# Interface edits in an antibody Fv directed at a DUF1841 family protein

The starting design was an antibody Fv modelled against a largely helical surface of a DUF1841 family protein from Bacteroidota. All structures and binding effects described here came from computation and would have to be confirmed by experiment.

Target sequence: MNAKEVLKQQFMAIVNNQLREGEPPETALALQRLVGEGYAEADARAMIAQCVAVEIYQVMQNEEPFNLARYLRNLSNLPQTPEES

Starting design: VH: QVQLVQSGAEVKKPGASVKVSCKASGYNIDAYETNWVRQATGQGLEWMGGMFPRFNVTGYAQKFQGRVTMTTNTAISTAYMELSSLRSEDTAVYYCVRGDLVKFKGDFDAVFDPWGQGTLVTVSS VL: QSVLTQPPSASGTPGQRVTISCSGSSSNIGGFGVSWYQQLPGTAPKLLIYSNDQRPSGVPDRFSGSKSGTSASLAIGGLQSEDEADYYCAAGDDSSTDILVFGGGTRLTVL

This is the structural model for those sequences.
């Protein structure tokens, strides 16, 4: 439902940087898992980018660091919509 | 008070480069994407690209790919846009603008707020 | 050529209500929230409406926005001489690398 918001070039570029750098490693693992479950790679990347978008929104709203624990939890729960708390 | 203040007007010859600065105050520039939008005289708004300092990520409009560079020096809260190989049709007012995300019914929308005051760049022989 | 289509001009007299249309497609207005920007003569654009119909703090309630399908509308009630400006709609777009795509702008004249 919300994958369109996360297709923007900048959010996808963040995912691509994480994949290229291998950091955090859970981003690549989530991509591999989702593709293995039958999602197209573009759709899997968009779902991951939505998890990034949640973190960016919270950084902006609370002026706090990227919450790695929430990000990793949301990655593990995909394709479920990312939680904001 | 959240604001963006840009460097002054520039006059350039064709083939030159221009670098416009944009100083942010009242917020953490590292946590937001700074976008650049230009407006030729009597014309509409044209997005050029954006740079997100926290992630060191840029995205450029296809039209400007290869000619534009956007950077940020977070230590002095200043974003920069450099446009090279200038030609007369690059004459425009160049705006920096903060990209913000707003939550809307489980989605996120981008909005541009605030805008810098604009920098006129004139390219003429 | 702008991605979103607006009429190039609109006009009204003080006290009247004016609407400005913005036409797009399923890849933009149909799937994303619409924002509106006011550009007074000689100034930078200013956010007027976001998420179709939300007003930022400081924007008078005589400005309102709406969306139906792939079209959006800005309404200005109780028109005042200081409303004379250019108005731009914007939205995200699935088919673009741009973070926002803009309308061509509407010049509002208050007669």
């Amino acid at each position: 439902m919300n994958a369109k918001e996360v297709l923007k070039q900048q959010f996808m570029a963040i995912v691509n940087n994480q994949l290229r750098e291998g950091e955090p490693p859970e981003t690549a693992l989530a991509l591999q898992r989702l593709v293995g479950e039958g999602y197209a790679e573009a759709d899997a990347r968009a779902m991951i980018a939505q998890c990034v978008a949640v973190e960016i929104y919270q950084v902006m709203q609370n002026e706090e660091p990227f919450n790695l624990a929430r990000y990793l939890r949301n990655l593990s729960n995909l394709p479920q919509t990312p939680e904001e708390s | 008070q959240v604001q963006l203040v840009q460097s002054g007007a520039e006059v350039k010859k064709p083939g030159a480069s221009v670098k416009v600065s944009c100083k942010a105050s009242g917020y953490n520039i590292d946590a937001y994407e700074t976008n650049w939008v230009r407006q030729a005289t009597g014309q509409g708004l044209e997005w050029m690209g954006g740079m997100f300092p926290r992630f060191n990520v840029t995205g450029y409009a296809q039209k400007f790919q290869g000619r534009v560079t956007m950077t940020t020096n977070t230590a002095i809260s200043t974003a920069y846009m450099e446009l090279s190989s200038l030609r007369s049709e690059d004459t425009a007012v160049y705006y920096c603008v903060r990209g913000d995300l707003v939550k809307f019914k489980g989605d996120f929308d981008a909005v541009f707020d605030p805008w810098g005051q604009g920098t006129l760049v004139t390219v003429s022989s | 050529q702008s991605v979103l289509t607006q009429p190039p001009s609109a006009s009204g007299t003080p006290g009247q209500r004016v609407t400005i249309s913005c036409s797009g497609s399923s890849s933009n207005i149909g799937g994303f929230g619409v924002s509106w920007y006011q550009q007074l003569p000689g100034t930078a654009p200013k956010l007027l409406i976001y998420s179709n119909d939300q007003r930022p703090s400081g924007v008078p309630d005589r400005f309102s926005g709406s969306k139906s399908g792939t079209s959006a509308s800005l309404a200005i009630g109780g028109l005042q001489s200081e409303d004379e400006a250019d108005y731009y709609c914007a939205a995200g777009d699935d088919s673009s690398t741009d973070i926002l795509v803009f309308g061509g702008g509407t010049r509002l004249t208050v007669l």

Binder residues are labelled VH or VL and numbered sequentially along each chain; unlabelled residues belong to the target. VH Phe52, VH Phe55, VH Val57, VH Leu101 and VH Phe108 covered a hydrophobic surface that included Phe11, Ile14, Ile56, Tyr57 and Met60. VH Tyr32 hydrogen-bonded to the Met60 backbone and VH Glu33 to Gln10, while VH Lys103 formed a salt bridge with Glu84. VL Phe32 and VL Asp94 rested against Lys4.

## Step 1. VH Phe55Tyr

VH Phe55Tyr left predicted affinity essentially unchanged, and the starting design remained the incumbent. The phenylalanine had lain against Ile14, Ile56 and Phe66. The variant could not be placed reliably, so the role of the added hydroxyl was unclear.

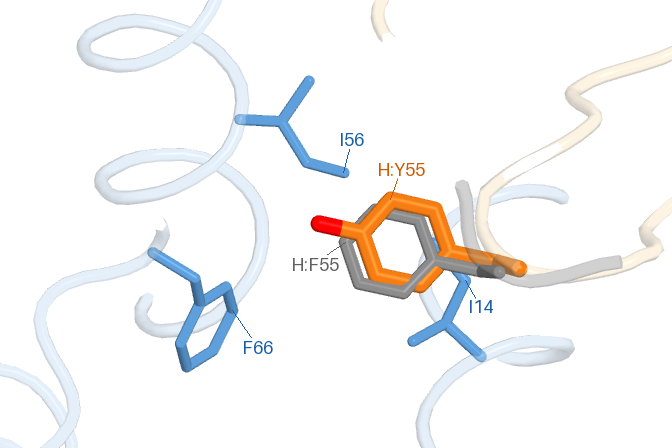
VH Phe55Tyr, with the old side chain in gray, the new one in orange, and target Ile14, Ile56 and Phe66 in blue. Dashes in these pictures mark polar contacts in a single prediction; the description keeps to bonds found in a majority of the models.

## Step 2. VL Gly92Pro

Predicted affinity fell with VL Gly92Pro. This CDR-L3 glycine had made no persistent target contact, and the variant's binding geometry was uncertain. Proline may have restricted a backbone that needed glycine's freedom.

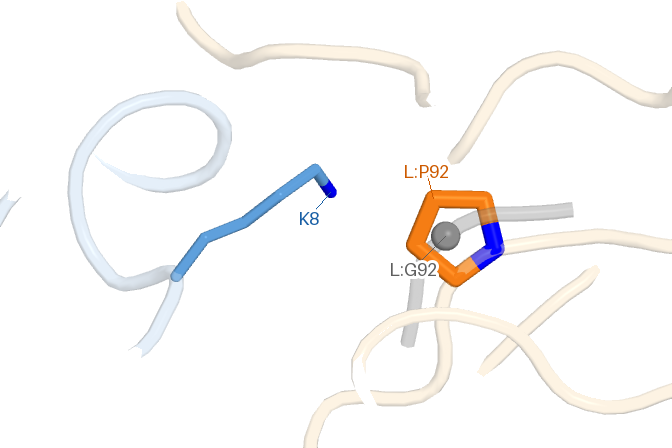
VL Gly92Pro, overlaid on the earlier design's pose, near target Lys8.

## Step 3. VH Arg54Gln

With VH Arg54Gln, predicted affinity rose sharply, and the variant became the incumbent. Both side chains only grazed Val59, Pro65 and Phe66 from CDR-H2. Elsewhere, VH Asn28 gained packing and a backbone hydrogen bond with Glu63, and VH Ala31 met Val59. The shorter, neutral residue may have helped indirectly by letting CDR-H1 settle against the target.

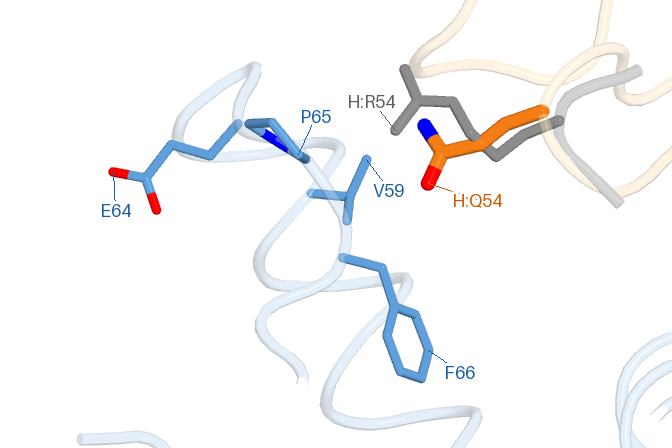
VH Arg54Gln beside target Val59, Glu64, Pro65 and Phe66.

## Step 4. VH Phe55Tyr

When VH Phe55Tyr was repeated on the new incumbent, predicted affinity fell steeply. No dependable model showed what became of the contacts with Ile14, Ile56 and Phe66. The contrast with step 1 suggested that this edit's effect depended on the surrounding sequence.

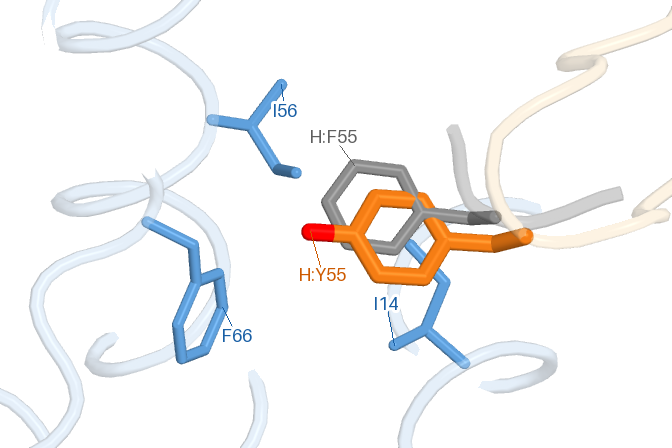
VH Phe55Tyr with target Ile14, Ile56 and Phe66.

## Step 5. VH Asp100Glu

VH Asp100Glu brought a fall in predicted affinity. The CDR-H3 aspartate had brushed Met60 and Gln61, and glutamate brushed only Met60. VH Val57 gained contact with Gln10, but CDR-H1 lost packing against Glu63 and Val59, suggesting that the longer side chain disturbed that loop.

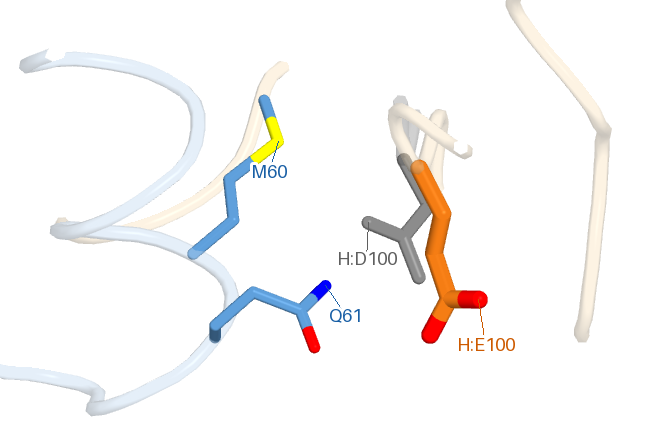
VH Asp100Glu near target Met60 and Gln61.

## Step 6. VH Phe108Ile

Predicted affinity fell heavily after VH Phe108Ile. The CDR-H3 ring had covered Ala53, Val54 and Tyr57, and the variant lacked a trustworthy pose. A β-branched side chain probably could not reproduce that broad contact with the helix.

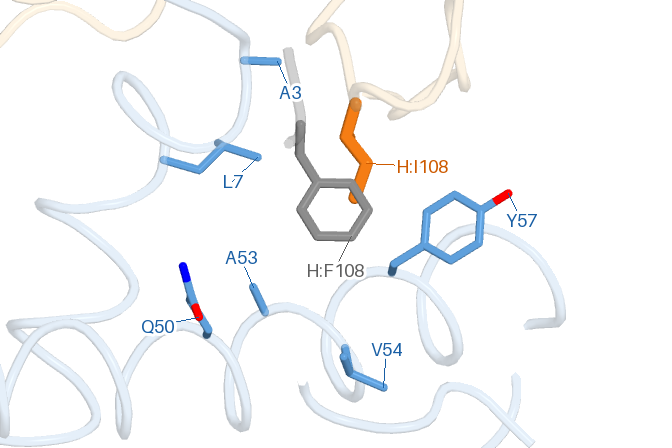
VH Phe108Ile among target residues including Ala53, Val54 and Tyr57.

## Step 7. VH Asn28Tyr

A large fall in predicted affinity followed VH Asn28Tyr. Asparagine had lain against Glu63 and made a backbone hydrogen bond with it. The bulky ring may have been incompatible with that approach, although the variant's placement was unresolved.

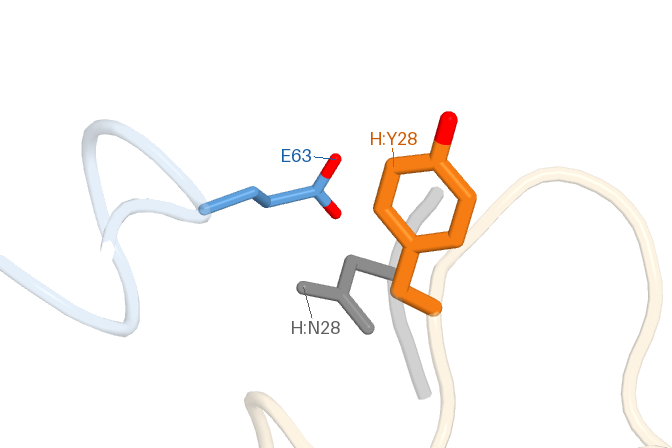
VH Asn28Tyr beside target Glu63.

## Step 8. VH Asp107Glu

With VH Asp107Glu, predicted affinity fell sharply. Aspartate had formed a salt bridge with Lys8, whereas glutamate held no lasting target contact. Because the charge was unchanged, the extra methylene probably put the carboxylate out of position.

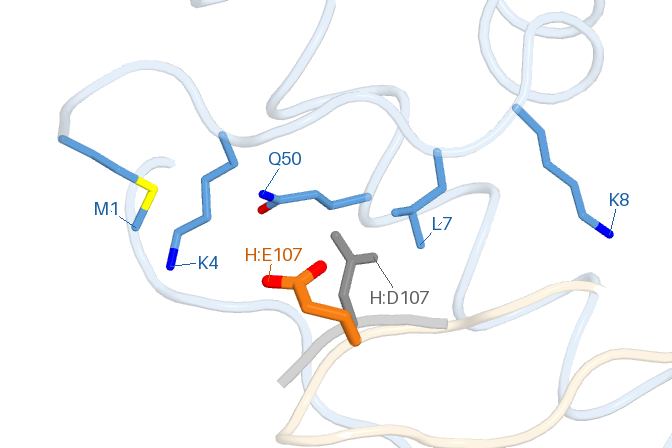
VH Asp107Glu with target Met1, Lys4, Leu7, Lys8 and Gln50.

## Step 9. VH Phe108Leu

VH Phe108Leu produced a steep fall in predicted affinity. No reliable arrangement replaced the ring's packing against Ala53, Val54 and Tyr57. Together with step 6, this suggested that the site needed a flat aromatic surface as well as hydrophobicity.

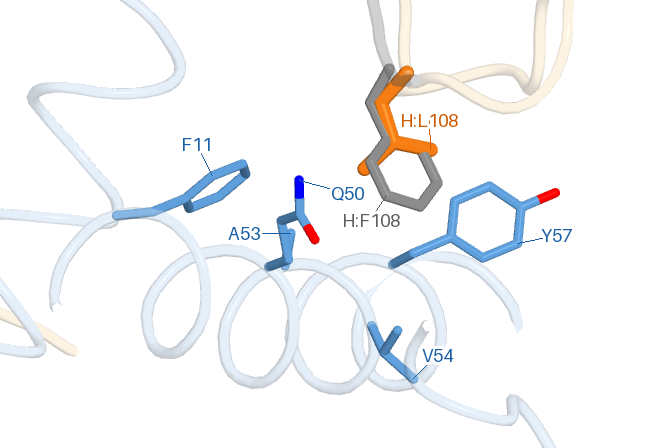
VH Phe108Leu with target Phe11, Gln50, Ala53, Val54 and Tyr57.

## Step 10. VH Phe55Lys

Predicted affinity fell far below the incumbent's with VH Phe55Lys. The variant's pose was uncertain, but a flexible, charged side chain was a plausible mismatch for the nonpolar patch of Ile14, Ile56 and Phe66 that the ring had covered.

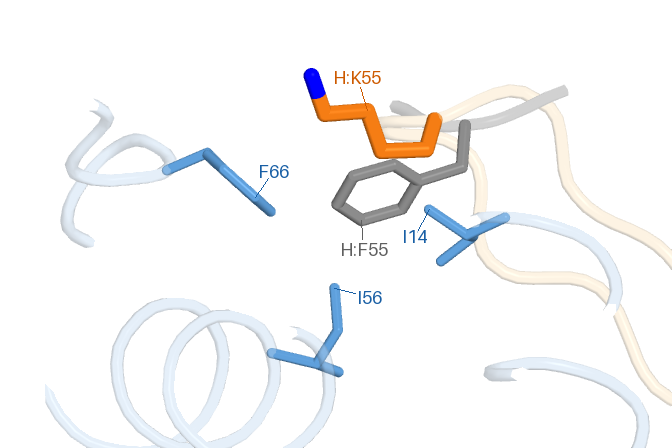
VH Phe55Lys beside target Ile14, Ile56 and Phe66.

## Step 11. VH Val57Thr, VH Lys103Arg and VL Phe32Met

When VH Val57Thr, VH Lys103Arg and VL Phe32Met were combined, predicted affinity fell greatly. The valine had skimmed Gln10, Ile14 and Asn17, the lysine had engaged Tyr57 and Glu84, and the phenylalanine had rested on Glu5. The variant could not be positioned with confidence, and no single edit could be blamed.

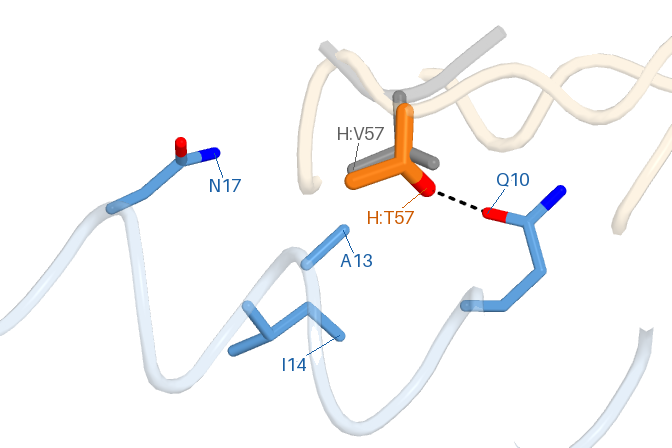
VH Val57Thr near target Gln10, Ala13, Ile14 and Asn17.

## Step 12. VH Asp109Ser

After VH Asp109Ser, predicted affinity fell. Serine lost the aspartate's marginal contact with Leu7, and VH Asn28 lost its packing against Glu63. The aspartate may have supported the shape of CDR-H3, though the contacts did not establish this.

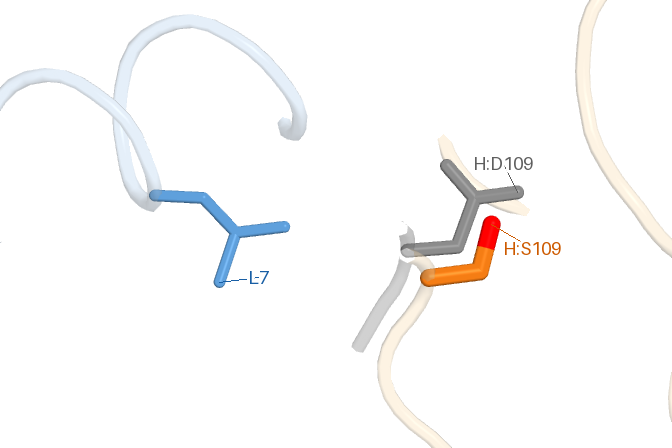
VH Asp109Ser near target Leu7.

## Step 13. VH Tyr27Val, VH Lys103Pro and VL Thr97Asp

VH Tyr27Val, VH Lys103Pro and VL Thr97Asp together caused a large fall in predicted affinity. The tyrosine and threonine had lightly touched Glu63 and Val6, respectively. Proline could not preserve the lysine's salt bridge to Glu84, but with simultaneous edits and no dependable pose, the cause remained open.

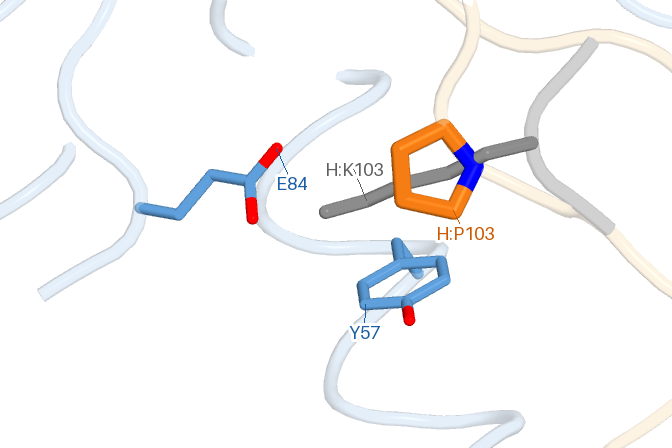
VH Lys103Pro with target Tyr57 and Glu84.

## Step 14. VH Val57Ile

Predicted affinity fell sharply with VH Val57Ile. Isoleucine sat against Ala13 and Ile14, on a helix that valine had only skimmed. VH Leu101 gained a backbone hydrogen bond with Gln61, while VH Ala31 lost contact with Val59. These changes did not explain so large a fall.

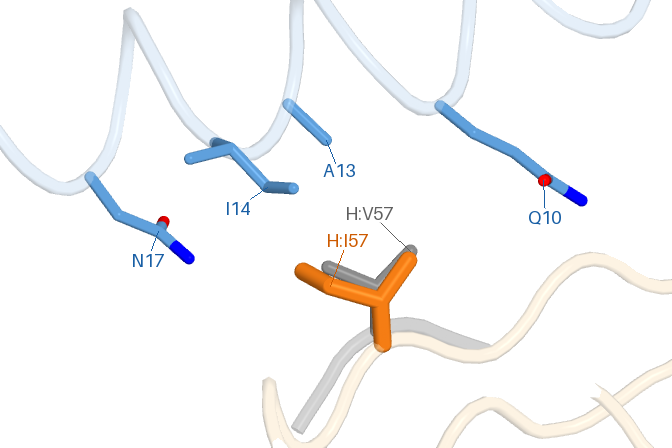
VH Val57Ile beside target Gln10, Ala13, Ile14 and Asn17.

## Step 15. VH Ala31Tyr, VH Phe55Tyr and VH Asp100Asn

When VH Ala31Tyr, VH Phe55Tyr and VH Asp100Asn were combined, predicted affinity rose, and all three entered the incumbent. VH Tyr31 kept alanine's contacts with Val59 and Glu63 and also reached Glu64. VH Tyr55 covered the same patch as phenylalanine, and VH Asn100 remained peripheral, near Met60. VH Val57 gained contact with Ala13, while VH Asn28 released Glu63 and VL Phe32 released Glu5.

Wider coverage by VH Tyr31 was a plausible contributor, since VH Phe55Tyr had never helped alone, but no variant isolated the source of the gain.

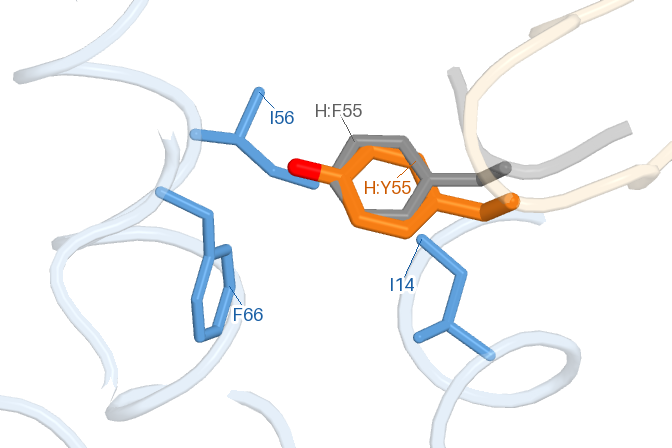
VH Phe55Tyr against target Ile14, Ile56 and Phe66.

## Step 16. VH Tyr31His

VH Tyr31His led to a fall in predicted affinity. Histidine retained Val59 and hydrogen-bonded to Glu63, but gave up tyrosine's packing against Glu63 and Glu64. The new bond apparently did not compensate for the smaller ring.

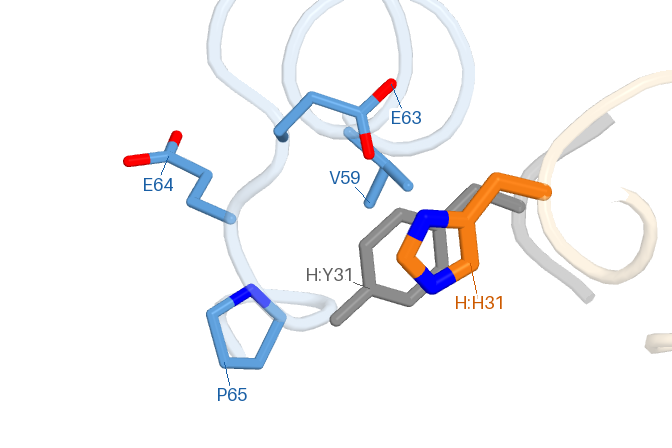
VH Tyr31His with target Val59, Glu63, Glu64 and Pro65.

## Step 17. VL Asp94Ser

Predicted affinity rose with VL Asp94Ser, which was carried forward. Aspartate had made only glancing contact with Asn2, Lys4 and Glu5, whereas the serine backbone hydrogen-bonded to the Lys4 backbone. The model also gained a salt bridge from VH Asp107 to Lys8, and packing of VL Phe32 against Glu5 and VL Ile99 against Val6. Removing a negative charge near Glu5 may have let CDR-L3 approach more closely.

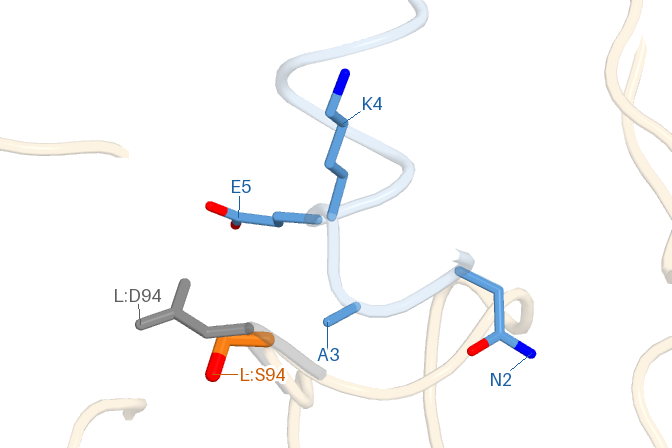
VL Asp94Ser beside target Asn2, Ala3, Lys4 and Glu5.

## Step 18. VH Tyr32Arg, VH Gly99Phe and VH Val102Met

With VH Tyr32Arg, VH Gly99Phe and VH Val102Met, predicted affinity fell steeply. Arginine kept the hydrogen bond to the Met60 backbone but lost tyrosine's packing against Met60 and Glu63 and its bond to Glu63. Phenylalanine reached Leu7 and Met60, while methionine lost valine's faint contact with Tyr57. The Fv shifted, giving up contacts with Phe11, Ala13 and Glu64. Bulk in place of glycine may have displaced it, although the edits were not separated.

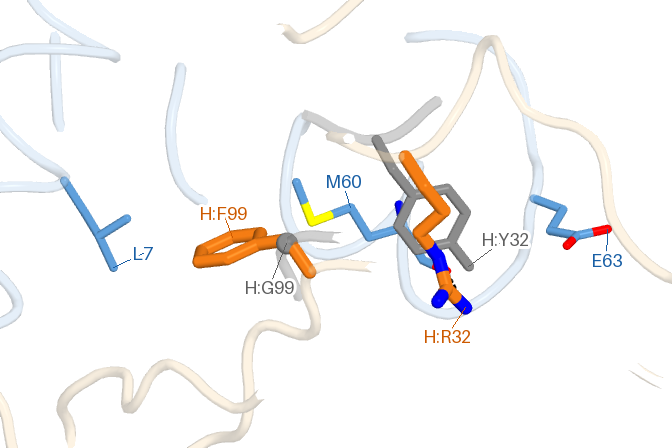
VH Tyr32Arg and VH Gly99Phe with target Leu7, Met60 and Glu63.

## The final design and the target's preferences

The best design was the incumbent from step 17, with predicted affinity far above that of the start and a confidently modelled interface. It carried VH Ala31Tyr, VH Arg54Gln, VH Phe55Tyr, VH Asp100Asn and VL Asp94Ser.

Final design: VH: QVQLVQSGAEVKKPGASVKVSCKASGYNIDYYETNWVRQATGQGLEWMGGMFPQYNVTGYAQKFQGRVTMTTNTAISTAYMELSSLRSEDTAVYYCVRGNLVKFKGDFDAVFDPWGQGTLVTVSS VL: QSVLTQPPSASGTPGQRVTISCSGSSSNIGGFGVSWYQQLPGTAPKLLIYSNDQRPSGVPDRFSGSKSGTSASLAIGGLQSEDEADYYCAAGDSSSTDILVFGGGTRLTVL

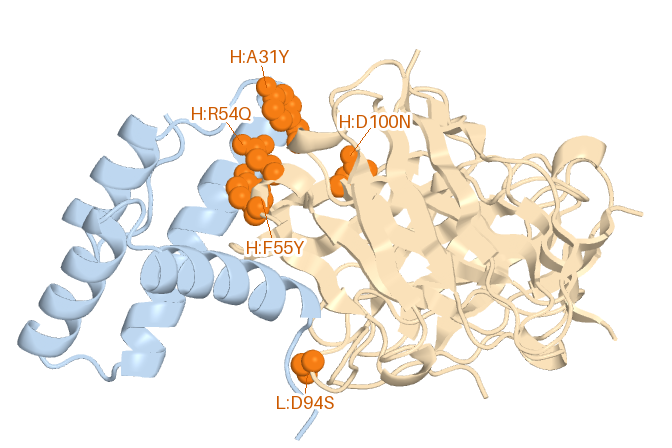
The final complex, with the target in pale blue, the binder in pale orange and side chains that differ from the start as orange spheres.

The predictions favored an aromatic and hydrophobic center: VH Phe108 over Ala53, Val54 and Tyr57, and a ring at VH 55 against Ile14, Ile56 and Phe66, where tyrosine suited only some backgrounds. VH Phe52 and VH Leu101, neither of them edited, completed this core, and tyrosines at VH 31 and VH 32 covered Val59, Met60 and the adjoining loop.

Around that center, the preferred model paired VH Asp107 with Lys8, VH Lys103 with Glu84 and VH Glu33 with Gln10. Smaller, neutral side chains were favored over the original charged ones at VH 54 and VL 94. The predictions argued against replacing the central rings with aliphatic or charged residues, lengthening the side chains at VH 100 or VH 107, adding bulk at VH 28 or VH 57, and placing serine at VH 109 or proline at VL 92.